# Side-chain swaps in a minibinder against nucleoside triphosphatase YtkD

The site considered here on YtkD, a nucleoside triphosphatase from Bacillaceae, poses a mixed chemical problem. Its strands carry nonpolar side chains alongside glutamates, and its loops are rich in both charges. A binder must cover nonpolar surface without leaving charged groups buried and unpaired.

Target sequence: MEQFIDPQGQKVKLVLGKEERFTEAAGHVLVLPRFHQQWVLTEHRERGYEFPGGKVENGETTKDAAVREVWEETGAHIGTIVYIGQYQVEGRSGTSFCKDIFAGIVTEMEEKDCYMETKGPLLLKELPAALKEDPRFSFIMKDEVVPKATAYAIAQGIVS

Starting 64-residue minibinder: MEITRLSEDDAREFRREFRRFVDELNEEYPKKLFIIRMRRRKNADGSPSYEAEAREFPPASAQQ

Computed backbone of the complex, before any changes:
């Protein structure tokens, strides 16, 4: 387990791998979709560039939500999806939430008429070192979760 | 909105063309980072087309 503070001053706890979890019932997902050596991100209309994710809806598993959110926000169709860990964010008011983290292998990119709250997909080979200073990137991308989770997924051979 | 999927043959072709595009880009510019927007679209007659755009982004490792 690792701990750090995000850019908004919130405590973050991260576990990678299948041995530990904060909860069996995470309410949110974060997905790291990969399409031939490219990460698939979305451009949120208000927050900027970020990995897709969102709330788990009634009647779906976090795995179901992960596949759905990727398609909704990017048009990417996931062929293989793998749970890689979980993180917890604790707000200053003491409220917290957990996100299941998945890595996904994309098999095709669909052009959609609407991406809801996003402007659709963009692809990147690697996360840039100057990401934290780039105002185009969402604050979601600017903590340690994303670089650690992406490095883990590649190092484990889950994605390439 | 209805979820649409390619046939397996079309999906394989899309992956092959995307791989070619990415590999050629990385071979020609091995030290540059690009933002790529690539997707399958339908032409007016219903046939597929593949669209891609690459914009240079500051390189992550070389970030200097």
């Amino acid at each position: 387990m690792e701990q750090f503070i995000d850019p908004q001053g919130q405590k973050v706890k991260l576990v990678l791998g299948k041995e530990e979890r904060f909860t069996e019932a995470a309410g949110h997902v974060l997905v790291l979709p990969r399409f031939h050596q490219q990460w698939v991100l979305t451009e949120h209309r208000e927050r900027g560039y970020e990995f897709p994710g969102g709330k788990v809806e009634n009647g779906e598993t976090t795995k179901d939500a992960a596949v759905r959110e990727v398609w909704e926000e990017t048009g990417a169709h996931i062929g293989t999806i793998v749970y890689i860990g979980q993180y917890q964010v604790e707000g200053r008011s003491g409220t917290s939430f957990c996100k299941d983290i998945f890595a996904g292998i994309v098999t095709e990119m669909e052009e959609k008429d609407c991406y809801m709250e996003t402007k659709g997909p963009l692809l990147l080979k690697e996360l840039p070192a100057a990401l934290k200073e780039d105002p185009r990137f969402s604050f979601i991308m600017k903590d340690e979760v994303v670089p650690k989770a992406t490095a883990y997924a590649i190092a484990q051979g889950i994605v390439s | 909105m209805e979820i649409t999927r390619l046939s397996e043959d079309d999906a394989r072709e899309f992956r092959r063309e995307f791989r070619r595009f990415v590999d050629e880009l990385n071979e020609e510019y091995p030290k540059k980072l690009f933002i790529i927007r690539m997707r399958r679209r339908k032409n007016a007659d219903g046939s597929p087309s593949y669209e891609a755009e690459a914009r240079e982004f500051p390189p992550a490792s070389a970030q200097q």

All structures and binding outcomes are computed rather than measured. Each variant is made from, and compared with, the incumbent, the best design so far. Swaps always refer to binder residues.

(1) Val22His, in helix 1, has a negative predicted binding outlook. Neither the starting design nor this variant is placed reliably on the target, so contacts cannot explain the decline.

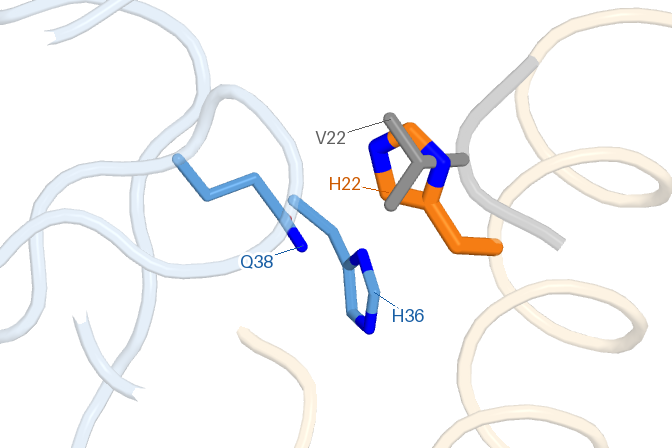
Val22His near target His36 and Gln38, with the old side chain gray, the new one orange and target residues blue. Here and below, any dashes link polar atoms that lie close in one sampled model; some don't hold up in repeat predictions, and the text doesn't count them.

(2) For Arg37Phe, in strand 2, the model indicates impaired binding. An aromatic ring replaces a positive charge, but the docking is uncertain both before and after, leaving the cause open.

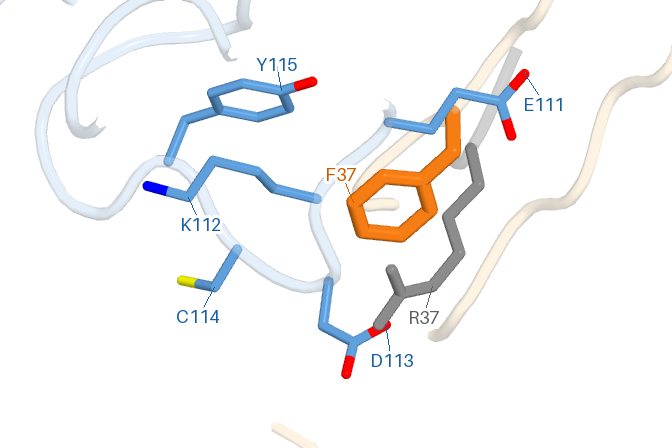
Arg37Phe with target Glu111, Lys112, Asp113, Cys114 and Tyr115, the old binder overlaid on the new pose.

(3) With Arg41Val, also in strand 2, the target is expected to be held about equally tightly. The valine finds no consistent partner on the target, and the starting design remains the incumbent.

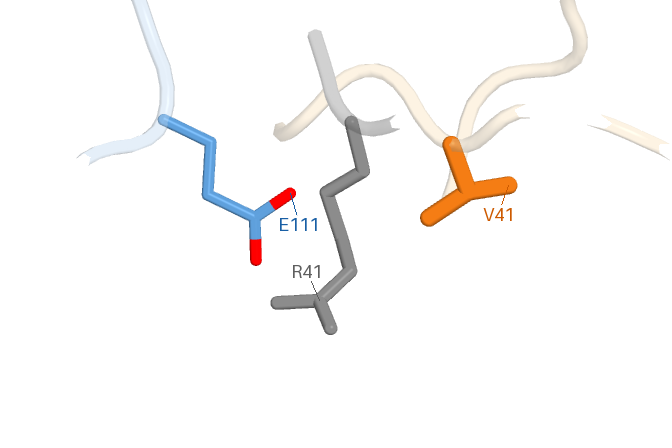
Arg41Val with target Glu111.

(4) The Leu33Met variant's affinity is estimated to be lower than the incumbent's. Methionine puts a longer, more flexible nonpolar chain on strand 2, but without a dependable pose for either design, no contact can be blamed.

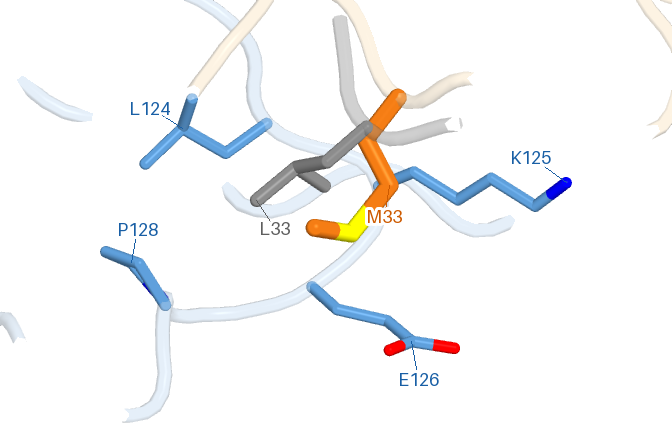
Leu33Met with target Leu124, Lys125, Glu126 and Pro128.

(5) Gln63Ile, in the C-terminal loop, seems to help binding in the prediction. The binder now takes a defined position, with the isoleucine resting against target Arg136. The hydrocarbon part of that arginine plausibly suits a nonpolar neighbor. This variant becomes the incumbent.

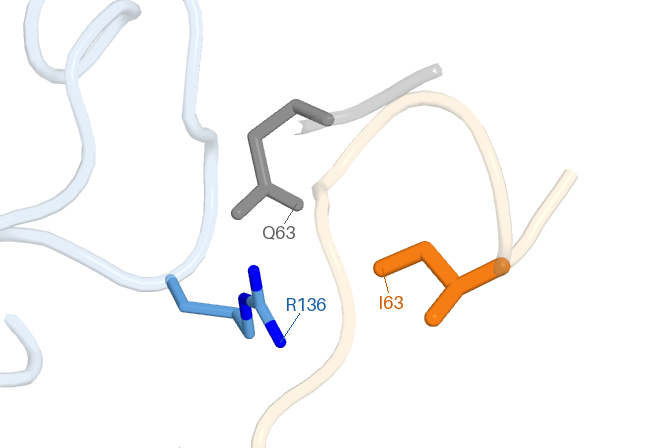
Gln63Ile with target Arg136, the old binder overlaid on the new pose.

(6) Thr4Arg in strand 1, together with Ile63Ala, has a strongly positive predicted outlook. Binder Thr4 grazes target His77 and Glu110, whereas the arginine has no lasting partner, and the alanine only brushes target Arg136.

The binder also shifts. Its Arg5 leaves target His77, and its Leu6 loses packing and a backbone hydrogen bond with target Glu108. In exchange, strand 2 engages: binder Leu33 meets target Leu124, binder Ile35 meets target Tyr49, and binder Arg37 forms a salt bridge with target Glu43. The gain probably comes from this new seating, though neither swap can be credited alone. Both are carried forward.

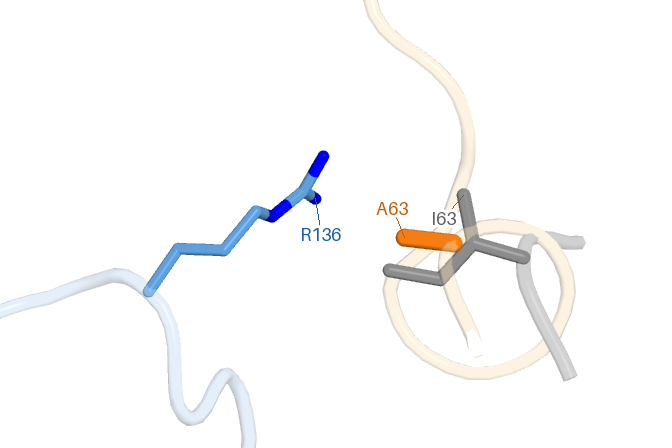
Ile63Ala with target Arg136.

(7) For Arg20Leu, in helix 1, the model indicates greatly impaired binding. Neither side chain keeps in touch with the target, so the contacts do not explain the loss. The incumbent stands.

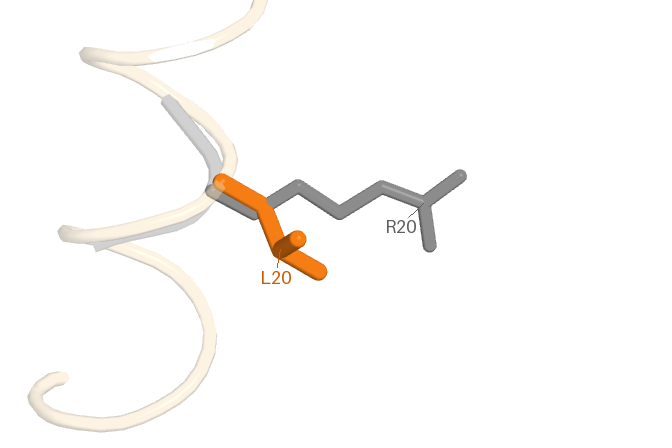
Arg20Leu, the old binder overlaid on the new pose, with no target residue near enough to draw.

(8) With Phe14Leu, in helix 1, the target is expected to be held far more weakly. The phenylalanine lies against target Glu111, while leucine makes no stable contact. Binder Met38 also loses target Met109, although binder Arg37 and Arg40 gain packing with target Leu122 and Glu111, respectively. The ring may supply reach and bulk that leucine lacks, and it is retained.

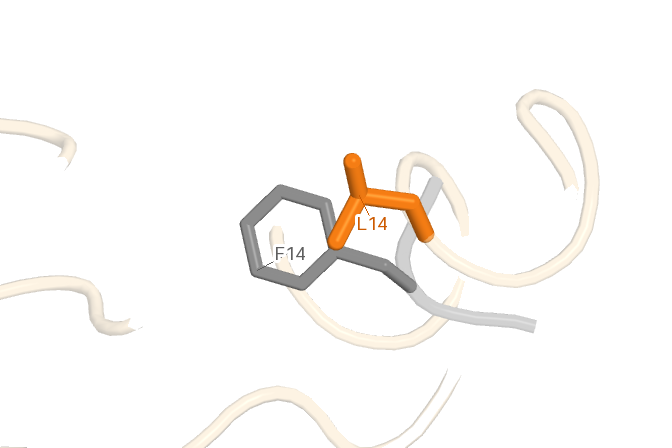
Phe14Leu, the old binder overlaid on the new pose, with no target residue within drawing range.

(9) With Asn26Leu in helix 1 and Ile35Tyr in strand 2, affinity is estimated to be far below the incumbent's. Binder Asn26 only skims target Gln37, Gln38 and Lys125, whereas binder Ile35 sits against target Tyr49 and Leu122. The variant cannot be placed reliably. Tyrosine may crowd a surface that fits isoleucine, but the two effects cannot be separated, and neither swap is kept.

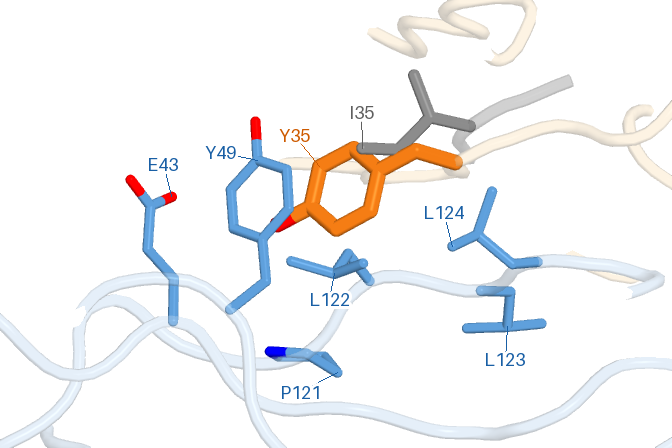
Ile35Tyr overlaid on the earlier pose, with target Glu43, Tyr49 and Pro121 through Leu124.

(10) Arg15His, in helix 1, appears to hurt modelled binding. The arginine lies along target Glu108 and forms salt bridges with it and with target Glu111. Histidine, shorter and mostly uncharged, merely grazes target Met109. It probably gives up those contacts without an adequate replacement, and the incumbent is unchanged.

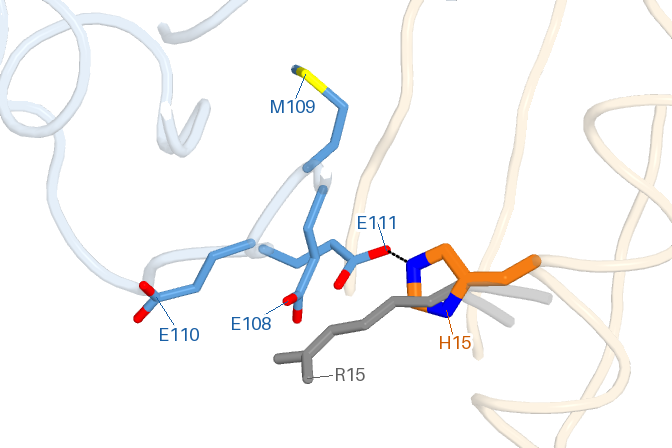
Arg15His with target Glu108, Met109, Glu110 and Glu111.

(11) Pro58Lys, in the C-terminal loop, has a negative predicted outlook. Both residues hydrogen-bond through their backbone to target Arg136, and binder Arg15 even gains a bond to the backbone of target Thr107. The contacts therefore do not account for the decline. Proline, which stays, may help by stiffening the loop.

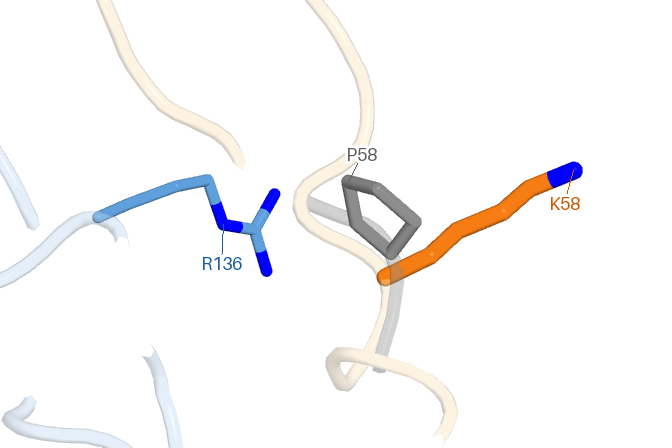
Pro58Lys with target Arg136.

(12) For Pro30Trp, in the loop after helix 1, the model indicates severely impaired binding. The proline's backbone accepts a hydrogen bond from target Lys125, while the variant has no trustworthy pose. Added bulk or altered loop geometry could be responsible. The swap is dropped.

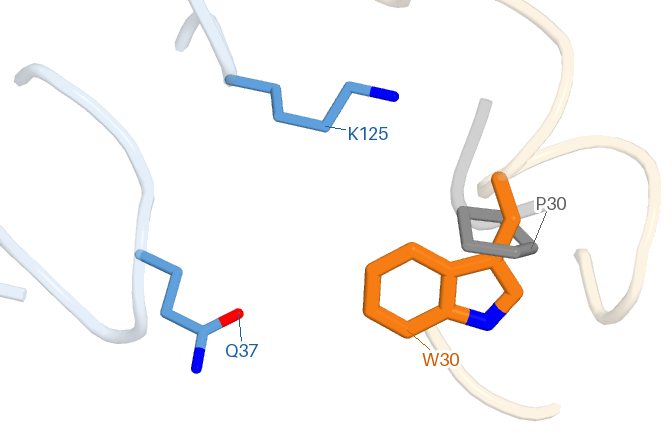
Pro30Trp with target Gln37 and Lys125.

(13) With Arg19Leu in helix 1 and Pro30Tyr, the target is expected to be held about as tightly as before. The arginine contacts target Phe35 and hydrogen-bonds to the backbone of target Thr107, whereas leucine leans on target His36. At binder position 30, the hydrogen bond to target Lys125 gives way to a glancing contact.

The pose shifts, bringing binder Phe14 onto target Phe35 and Glu108, and binder Asp10 near the like charge of that glutamate. Binder Val22 loses target Gln38, and binder Met38 loses target Met109. Gains and losses may cancel, and the incumbent stays.

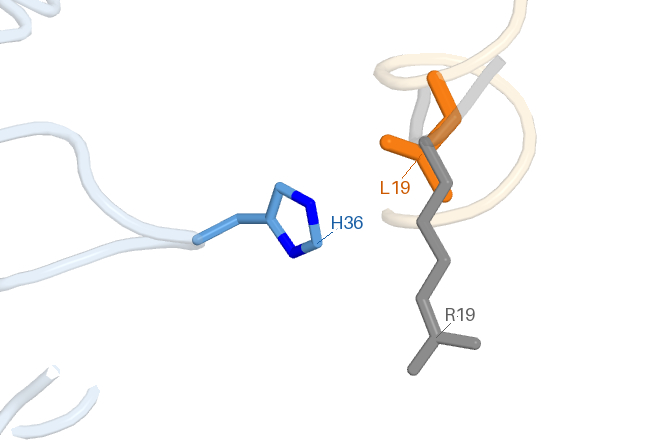
Arg19Leu with target His36, the old binder overlaid on the new pose.

(14) The Phe18Leu variant's affinity is estimated to be higher than the incumbent's. At this helix 1 position, phenylalanine contacts target Phe35 and Leu123, while leucine contacts target Phe35 and Met109. Binder Met38 now reaches target Leu123, and binder Arg19 gains a backbone hydrogen bond to target His36. A smaller but still hydrophobic side chain apparently lets its neighbors settle onto the target. This variant becomes the incumbent.

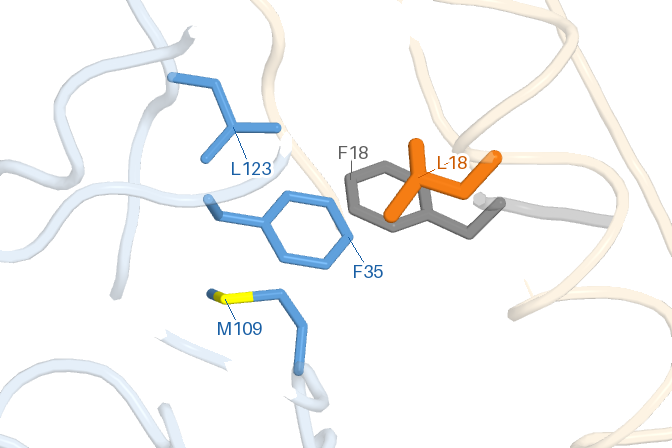
Phe18Leu with target Phe35, Met109 and Leu123.

(15) Leu18Thr seems to hurt predicted binding badly. Threonine keeps target Phe35 but loses target Met109. The backbone hydrogen bonds from binder Arg19 to target His36 and from binder Pro30 to target Lys125 also disappear, although binder Phe57 gains target Asp134. Threonine is probably too short and polar for this patch, so leucine stays.

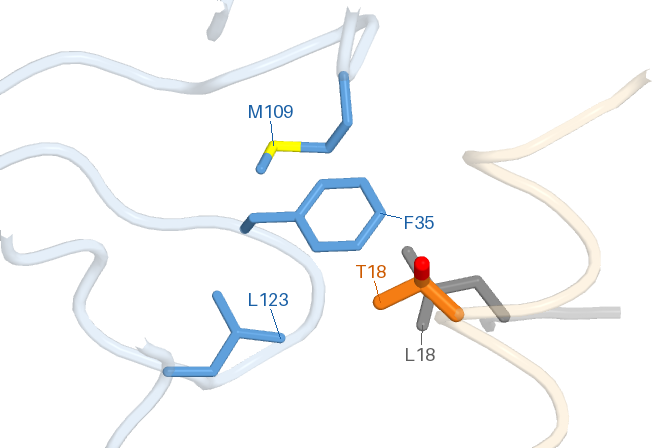
Leu18Thr with target Phe35, Met109 and Leu123.

(16) Arg19Gln has a strongly negative predicted outlook. The arginine lies against target Phe35 and His36, and hydrogen-bonds to that histidine and to the backbone of target Thr107. With glutamine, the docking becomes uncertain, and the swap is rejected. Since leucine is tolerated here alongside Pro30Tyr, lost nonpolar contact may matter as well as lost reach and charge.

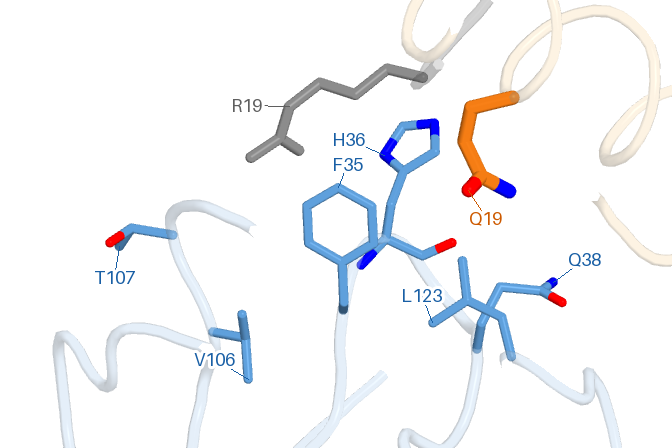
Arg19Gln overlaid on the earlier pose, with target Phe35, His36, Gln38, Val106, Thr107 and Leu123.

(17) For Arg15Asn, the model indicates improved binding. Asparagine gives up the salt bridge to target Glu108 but still rests against that residue, and it adds a hydrogen bond to the backbone of target Met109. Target Glu111 gains packing from binder Met38 and a backbone hydrogen bond from binder Arg39, while binder Phe57 loses target Pro128. Unlike histidine, the short amide appears to have the geometry to more than repay the lost charge pair. The swap is kept.

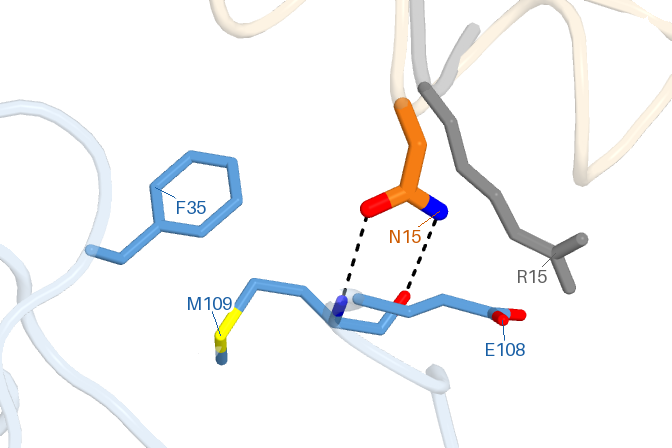
Arg15Asn with target Phe35, Glu108 and Met109.

Variant 17 is the best design overall, with a confidently modelled interface and far better predicted binding than the start. It carries Thr4Arg, Arg15Asn, Phe18Leu and Gln63Ala.

Final sequence: MEIRRLSEDDAREFNRELRRFVDELNEEYPKKLFIIRMRRRKNADGSPSYEAEAREFPPASAAQ

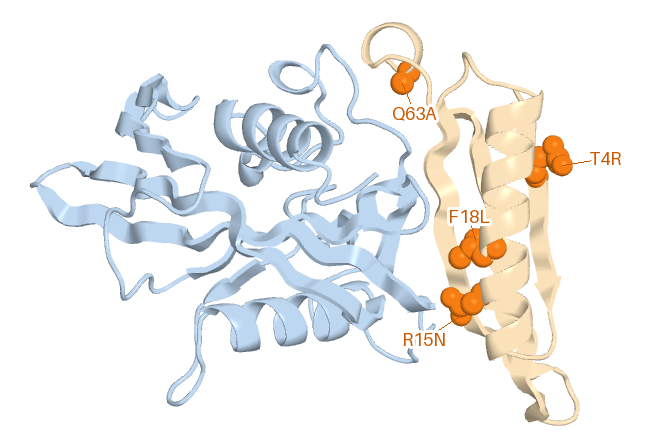
The final complex, with the target pale blue, the binder pale orange and side chains that differ from the start as orange spheres.

The predictions favor an interface carried mainly by the binder's helix 1 and strand 2. On the helix, they prefer an aromatic ring at position 14 against target Glu111, a short amide at 15 for the backbone of target Met109, and a medium-sized hydrophobic residue at 18 against target Phe35 and Met109. Arginine at 19 supplies both packing and hydrogen bonds around target Phe35, His36 and Thr107.

On strand 2, the favored design sets nonpolar Leu33, Ile35, Ile36 and Met38 along target Pro121 through Leu124, while binder Arg37 and Arg40 pair with target Glu43 and Asp113. Binder Phe57, on strand 3, covers target Tyr49, Leu124, Arg136 and Phe137. Most of these strand roles rest on modelled contacts rather than isolated swaps.

The predictions argue against a small polar residue at binder position 18, leucine at 14, histidine at 15 and glutamine at 19. They also favor keeping the binder's loop prolines at 30 and 58, and its Arg20, where leucine is costly even without a steady contact with the target.